User: The target is a YhcH/YjgK/YiaL family protein from the PVC group.

Target sequence: MILDTLENSARYESLNSRFAKAFAYLRTVDGTQPLGRFDLDGDHCFALVQTYDTKPMEKAKFEAHRKYIDVQFIYSGRETILWAPLVAMQEETMAYNEEKEAALWKLIPDVTPLHLSGGHFAILYPQDAHAPCIEWDKPEQVFKVVIKVAVE

Starting minibinder sequence: MTKKEKIIEKIQEIAEKYDADHFVNSMVKYGGFEKAYEHLDGNLYNLKFYADKEDFDELIESLKEIL

A model of the two together, with the target as the first chain:
């Protein structure tokens, strides 16, 4: 797991052959992008442009992916992404589903809150279980881009 | 209710069951049912991610009956 600002993203571009492309896209985000999926390198690298109000902690759902790394970028608003190592997950609510490319678990007691605001990103690998979309202290509208990057 | 409103309300109902209604509810809050319906594909994509296949397929069949 990596938490940093977009200004510092270049230092991570050597970690995956498509991270340079992912961060180059994020540097163009200005809040006017249409919502939905946008391919940067077909199914190997694509962006999901989203907006929503953050939700309370008790509605958290932990997820993990097997075939993709998440680069979750907040353009505006404030979001908490709860983090824990995959091995700490306990009650599975959805077994790994190939079509959704995810598995889901219930909230666990011992989590690390990642507090993101505008210009912040988190890199979440398959071993990084995470519960996104959580409020800081109250519901707030976020504009978010998730880049899905195929594991190498 | 309009057809658009019925469709969005069914999406909201299923999404709430899975604690995933924040996507569609935000659109309704800031742009009304019309805005949420303009993004129907995206709202269904998000719901498909969280909902059980059975619930999602049943929703799709019920939407066909409205349309």
């Amino acid at each position: 797991m990596i938490l940093d600002t977009l200004e510092n993203s270049a230092r991570y571009e050597s970690l995956n052959s498509r991270f340079a492309k992912a961060f180059a896209y994020l540097r163009t985000v200005d809040g006017t992008q249409p919502l939905g999926r946008f391919d940067l390198d077909g199914d190997h690298c694509f962006a999901l442009v989203q907006t929503y109000d953050t939700k309370p902690m008790e509605k958290a759902k932990f997820e993990a992916h097997r075939k993709y790394i998440d680069v979750q970028f907040i353009y505006s608003g404030r979001e908490t992404i709860l983090w824990a190592p995959l091995v700490a997950m306990q009650e599975e609510t959805m077994a790994y589903n190939e079509e959704k490319e995810a598995a889901l678990w219930k909230l666990i007691p011992d989590v690390t809150p990642l507090h993101l605001s505008g210009g912040h990103f988190a890199i979440l690998y398959p071993q990084d279980a995470h519960a996104p979309c959580i409020e800081w202290d109250k519901p707030e509208q976020v504009f978010k881009v998730v880049i899905k990057v195929a594991v190498e | 209710m309009t057809k658009k409103e019925k469709i969005i309300e069914k999406i909201q109902e299923i999404a709430e069951k899975y604690d995933a209604d924040h996507f569609v509810n935000s659109m309704v809050k800031y742009g009304g049912f019309e805005k949420a319906y303009e993004h129907l594909d995206g709202n269904l994509y998000n719901l498909k991610f969280y909902a059980d296949k059975e619930d999602f397929d049943e929703l799709i069949e019920s939407l066909k009956e409205i349309l």

Reply: Every structure and outcome here is a prediction from a structural model, plausible but untested by experiment.

User: What do Y30→F and D52→Q do to the binder?

Reply: They make it a far poorer predicted binder than the start, with no reliable placement on the target. Binder Y30 lies against target D53 and Q141 and hydrogen-bonds to D53, while binder D52 only grazes target K100. Losing the tyrosine hydroxyl may matter, but the mutations are not separated.

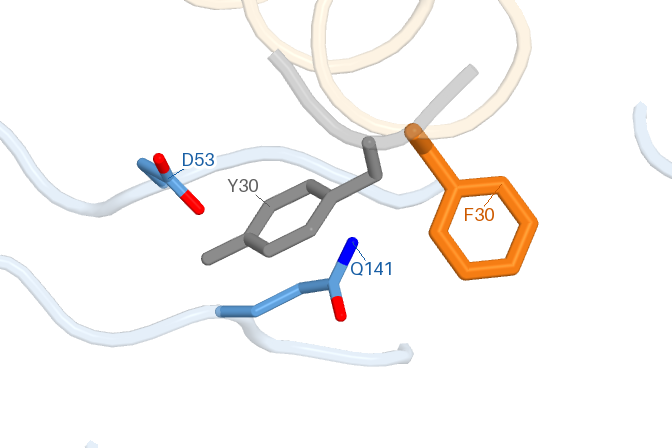
Y30→F beside target D53 and Q141, with the old side chain gray, the new one orange and target residues blue. Only one of the repeated predictions is pictured each time, with dashes for its possible hydrogen bonds; the description keeps to bonds found in a majority of the models.

User: And Y50→L, again from the start?

Reply: This is also a much poorer predicted binder. Y50, in the binder's third helix, only brushes target K61, E63 and K100, yet the leucine version has no dependable pose. Such light contacts do not explain so large a loss.

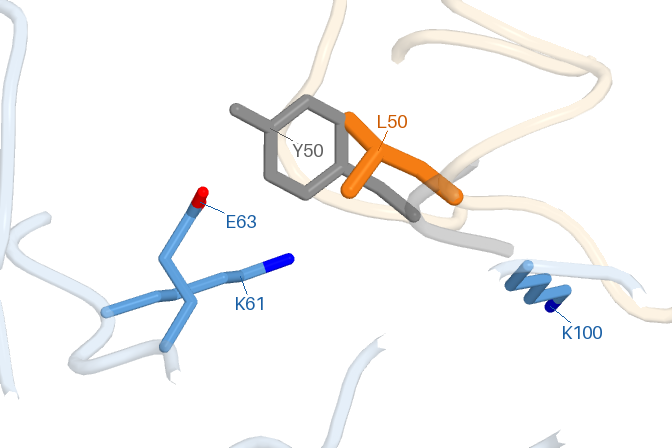
Y50→L near target K61, E63 and K100.

User: How about S26→V with K29→Y?

Reply: The pair gives a far poorer predicted binder. In the starting second helix, binder S26 rests on target Y52 and binder K29 forms a salt bridge with target D53. The mutations remove a small polar side chain and a positive charge. Either could matter, but the new complex is too uncertain to show which.

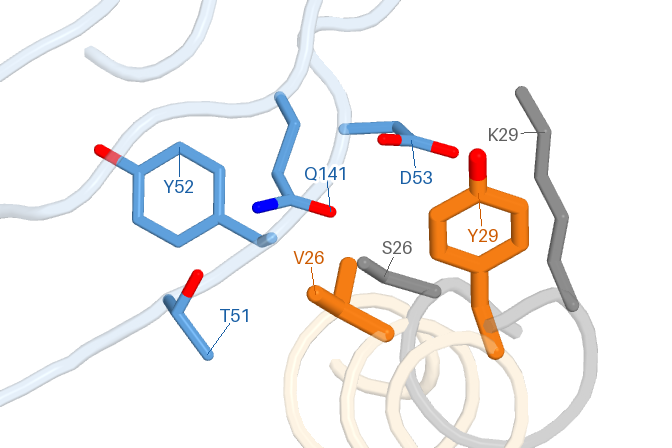
S26→V and K29→Y with target T51, Y52, D53 and Q141.

User: What happens with F23→L alone?

Reply: The design becomes a much poorer predicted binder and cannot be placed with confidence. Binder F23 sits against target Y52. Leucine is still hydrophobic, so the loss suggests that this site prefers a broad, flat aromatic ring.

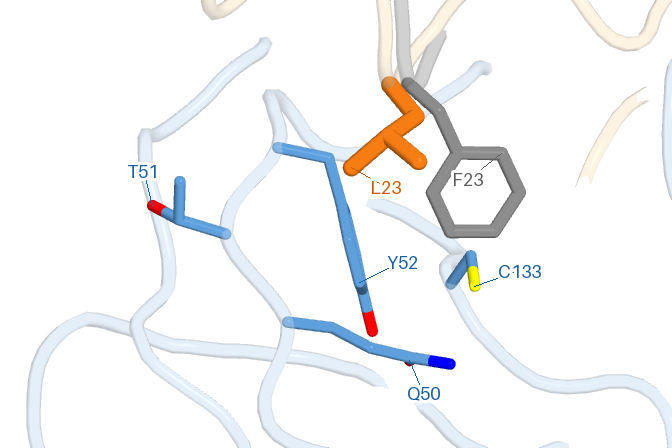
F23→L among target Q50, T51, Y52 and C133.

User: What about K48→R, Y50→A and D52→L together?

Reply: A far poorer predicted binder results, with no trustworthy pose. Binder K48 pairs with target E99 and has a backbone hydrogen bond to target K100, whereas binder Y50 and D52 hardly touch the target. Since Y50→L alone is so costly, removing that ring is a plausible contributor.

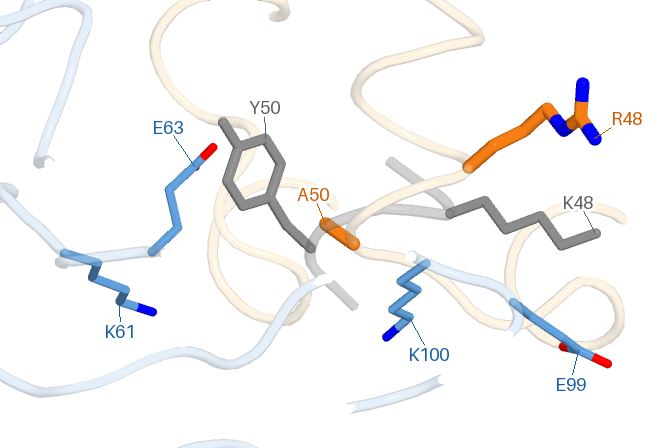
K48→R and Y50→A near target K61, E63, E99 and K100.

User: And F23→Y with K48→R?

Reply: It is a poorer predicted binder, so the start remains the best design so far. Binder Y23 keeps the contact with target Y52 and reaches target Q50. Binder R48 retains the salt bridge to target E99 but loses the backbone hydrogen bond to target K100, which may account for the decline.

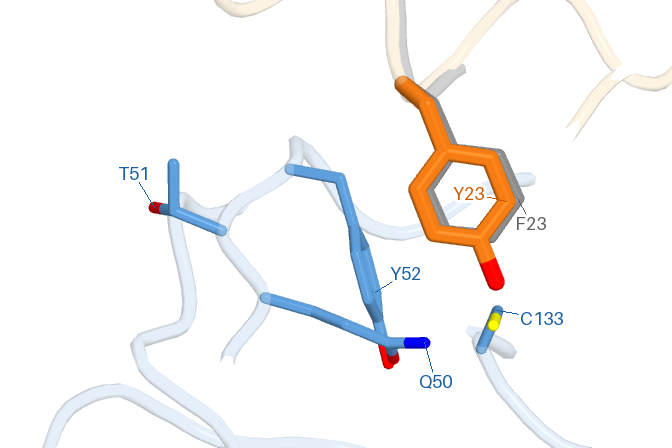
F23→Y with target Q50, T51, Y52 and C133.

User: How does H22→I with F49→N compare with the start?

Reply: It is a far poorer predicted binder, without a credible pose. Binder H22 nestles against target Y52, K55 and C133, and binder F49 against target E63, K100 and A102. Replacing both rings may weaken both patches.

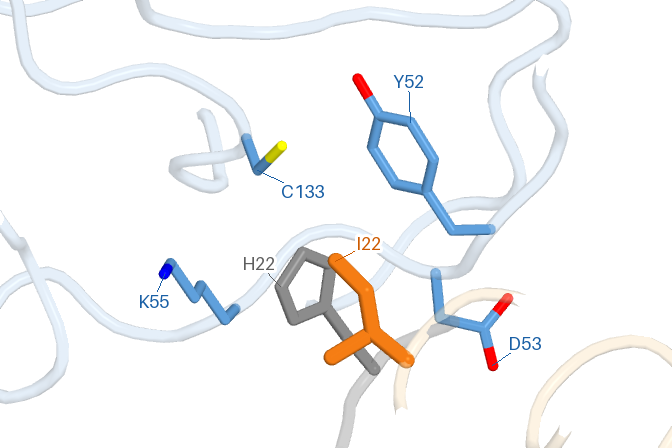
H22→I beside target Y52, D53, K55 and C133.

User: Suppose F23→Y comes with H39→N.

Reply: That makes a better predicted binder than the start, and both mutations are carried forward. Binder Y23 lies on target Y52 as phenylalanine does. In the third helix, binder H39 rests against target L35, which the smaller N39 only skims. These contacts do not explain the gain, and neither mutation can take sole credit.

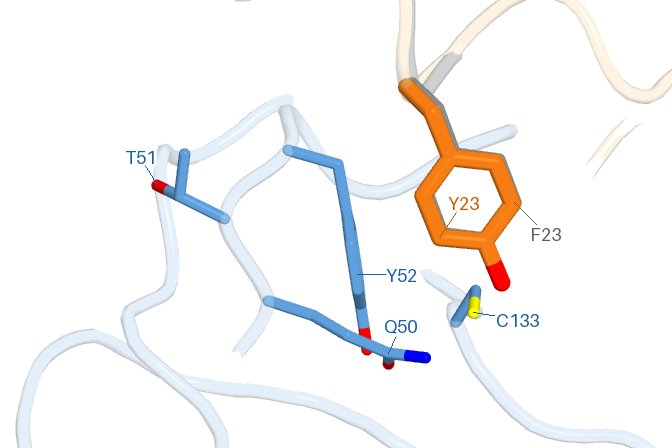
F23→Y near target Q50, T51, Y52 and C133.

User: What does Y30→R do on that background?

Reply: It yields a better predicted binder, so the best design so far now has F23→Y, H39→N and Y30→R. The tyrosine's hydrogen bond to target D53 gives way to a salt bridge, and binder R30 hydrogen-bonds to target Q141 while still lying against it. Binder S26 also gains a hydrogen bond to target D53. A long, positive side chain appears to suit this acidic, polar spot.

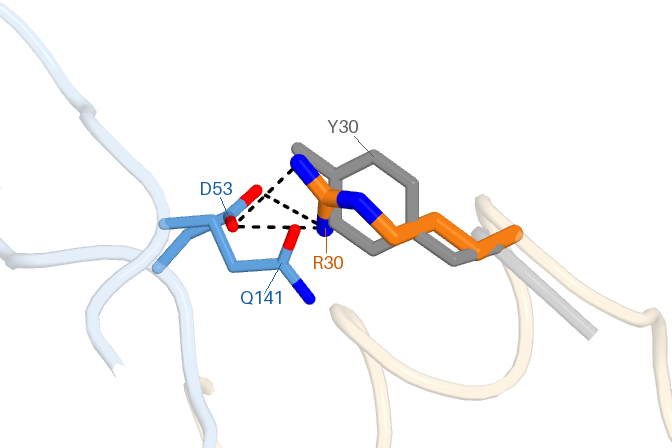
Y30→R with target D53 and Q141.

User: What about adding D19→N and M27→L?

Reply: The result is a much poorer predicted binder. In the binder's loop, D19 has a backbone hydrogen bond to target K55 and rests on target K59, while N19 scarcely reaches them. Binder D21 also loses its salt bridge to target K59, although binder L27 gains contact with target L35 and T51. Removing negative charge beside these lysines may be the cost.

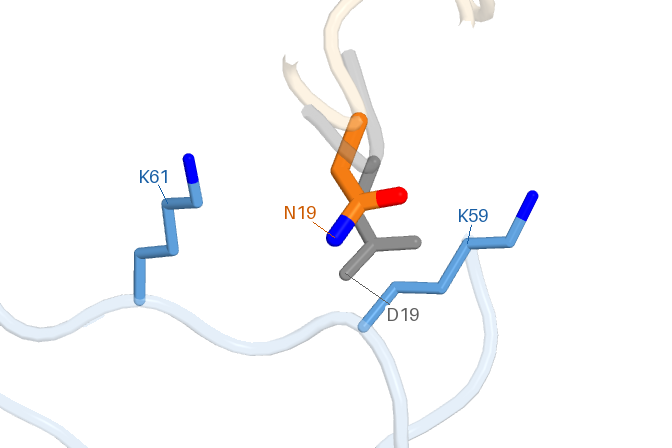
D19→N near target K59 and K61.

User: And K48→R with F49→L?

Reply: This design is a poorer predicted binder. Both positions lose their backbone hydrogen bonds to target K100, and binder L49 only grazes the patch that F49 covers. A new hydrogen bond from binder Y50 to target E63 apparently does not compensate.

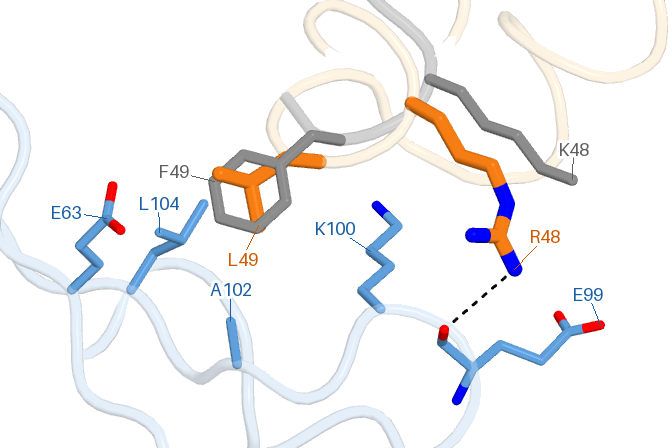
F49→L and K48→R with target E63, E99, K100, A102 and L104.

User: How do D41→E and G42→V fare?

Reply: They give a better predicted binder, and both are kept. Binder G42, in the third helix, has no lasting target contact, whereas V42 lies against target L35. Neither acid at binder position 41 makes a steady contact here. Added hydrophobic contact is a likely reason, though valine is not tried alone.

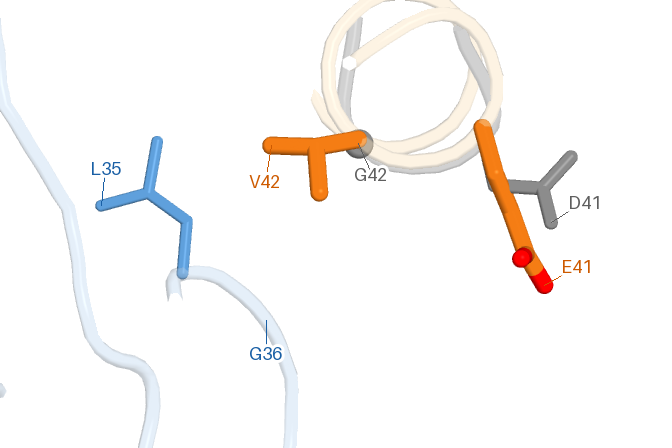
G42→V and D41→E beside target L35 and G36.

User: What if Y23→F and R30→Y restore the starting residues?

Reply: Predicted binding is about the same, so the best design so far keeps Y23 and R30. Binder F23 still meets target Y52, and binder Y30 hydrogen-bonds to target D53 in place of the salt bridge. Arginine's earlier advantage may therefore depend on the surrounding sequence.

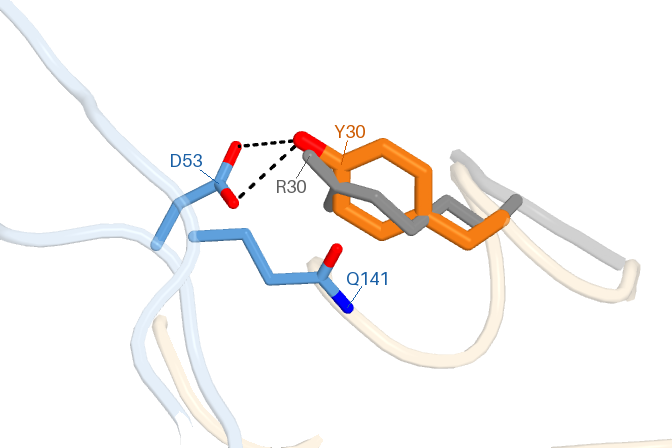
R30→Y near target D53 and Q141.

User: What about I11→L, K29→R and F49→I?

Reply: Together they make a better predicted binder, now the best design so far. Binder position 11 stays off the interface, position 29 loses its salt bridge to target D53, and binder I49 keeps the backbone hydrogen bond to target K100 without the ring's packing. Meanwhile, binder Y23 gains target C133, and binder M27 gains target T51 and Y52. The second helix may sit more snugly, but no single mutation can be credited.

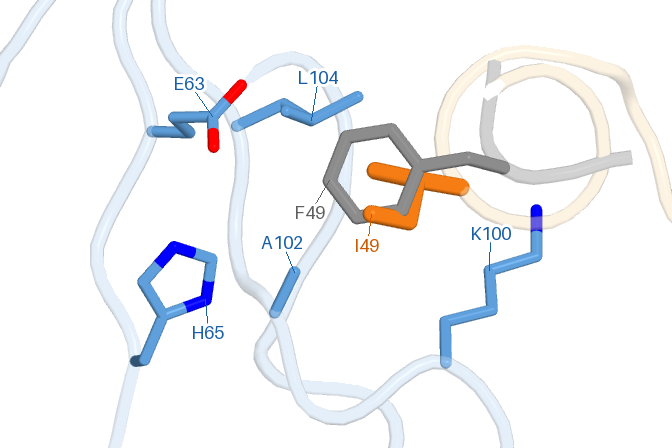
F49→I among target E63, H65, K100, A102 and L104.

User: And S26→G with N43→T?

Reply: That is a poorer predicted binder. Binder S26 hydrogen-bonds to the backbone of target D53, which G26 hardly touches, and binder M27 slips off target Y52 and Q141. Binder position 43 has no stable contact either way.

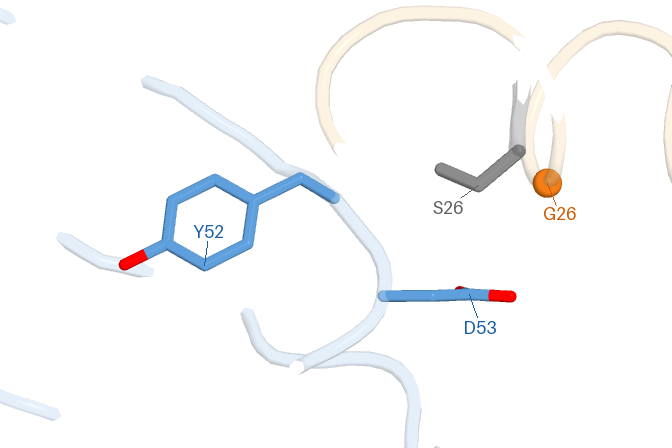
S26→G beside target Y52 and D53.

User: What does S26→G do by itself?

Reply: It too gives a poorer predicted binder, so the decline does not require N43→T. The same contacts disappear, despite new bonds from binder H22 and R29 to target D53. Serine probably helps seat the helix, and glycine may also make it more flexible.

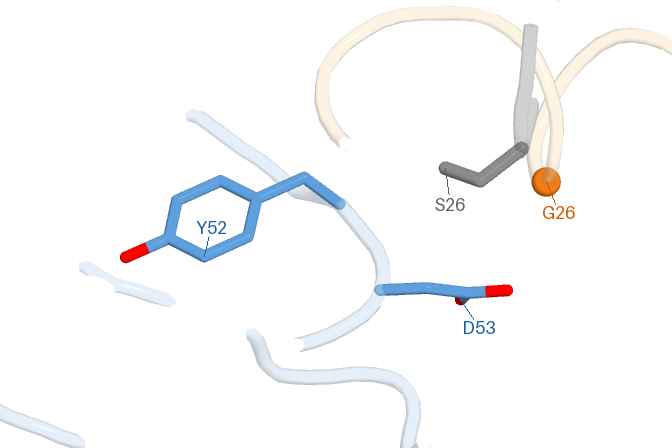
S26→G with target Y52 and D53.

User: How about E9→K, I14→L and F33→Y?

Reply: They produce a poorer predicted binder. None of these binder positions steadily touches the target, before or after. Binder D19 loses target K59 and binder M27 loses target Y52 and Q141, suggesting an indirect effect on how the helices sit.

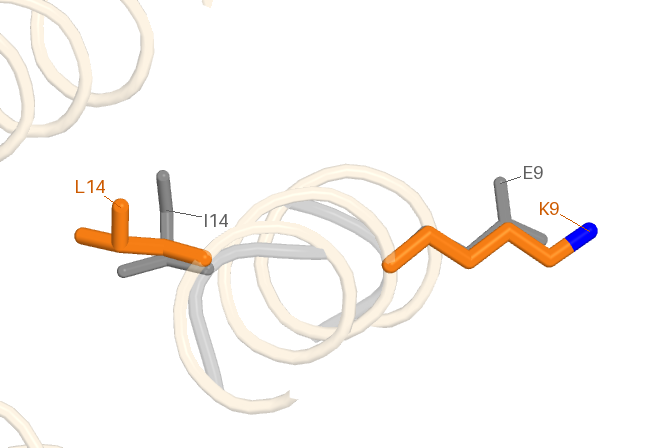
E9→K and I14→L, with no target residue close enough to draw.

User: And S26→W, M27→L and E38→F?

Reply: This is a far poorer predicted binder. Binder W26 lies on target T51 and Y52 but lacks serine's bond to target D53, and binder L27 gives up methionine's contacts. Binder position 38 still only brushes target L35. Binder N39 and E41 lose hydrogen bonds to the target backbone, so the bulky tryptophan may be displacing the binder.

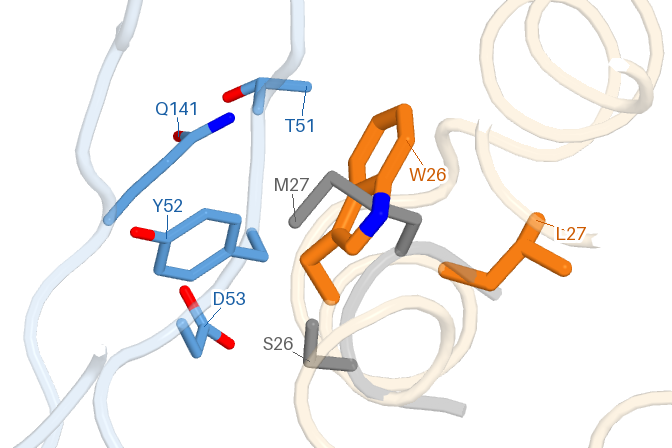
S26→W and M27→L near target T51, Y52, D53 and Q141.

User: Which design is best overall, and what does this target want?

Reply: The best carries I11→L, F23→Y, K29→R, Y30→R, H39→N, D41→E, G42→V and F49→I. It is a far better predicted binder than the start, with a confidently modelled interface.

Final sequence: MTKKEKIIEKLQEIAEKYDADHYVNSMVRRGGFEKAYENLEVNLYNLKIYADKEDFDELIESLKEIL

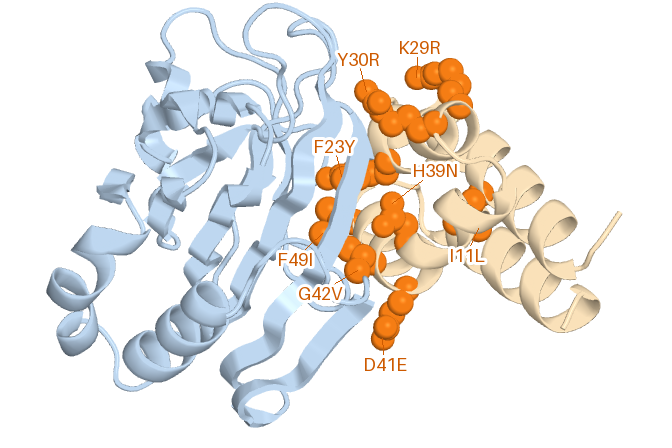
The final complex, with the target pale blue, the binder pale orange and side chains that differ from the start as orange spheres.

The predictions favor a second helix fitted to target T51, Y52 and D53: binder H22, an aromatic ring at 23, serine at 26, methionine at 27, and arginine or tyrosine at 30 to bond with target D53. Acidic binder D19 and D21 suit target K59.

Along the third helix, they favor hydrophobic binder V42 and Y45 against target L48, binder Y50 hydrogen-bonding to target E63, and backbone hydrogen bonds from binder I49 and the nearby A51 to target K100.

They disfavor leucine at binder positions 23 and 50, and glycine at 26. Larger residues at 26, M27→L and K48→R also look risky, though these appear only alongside other mutations.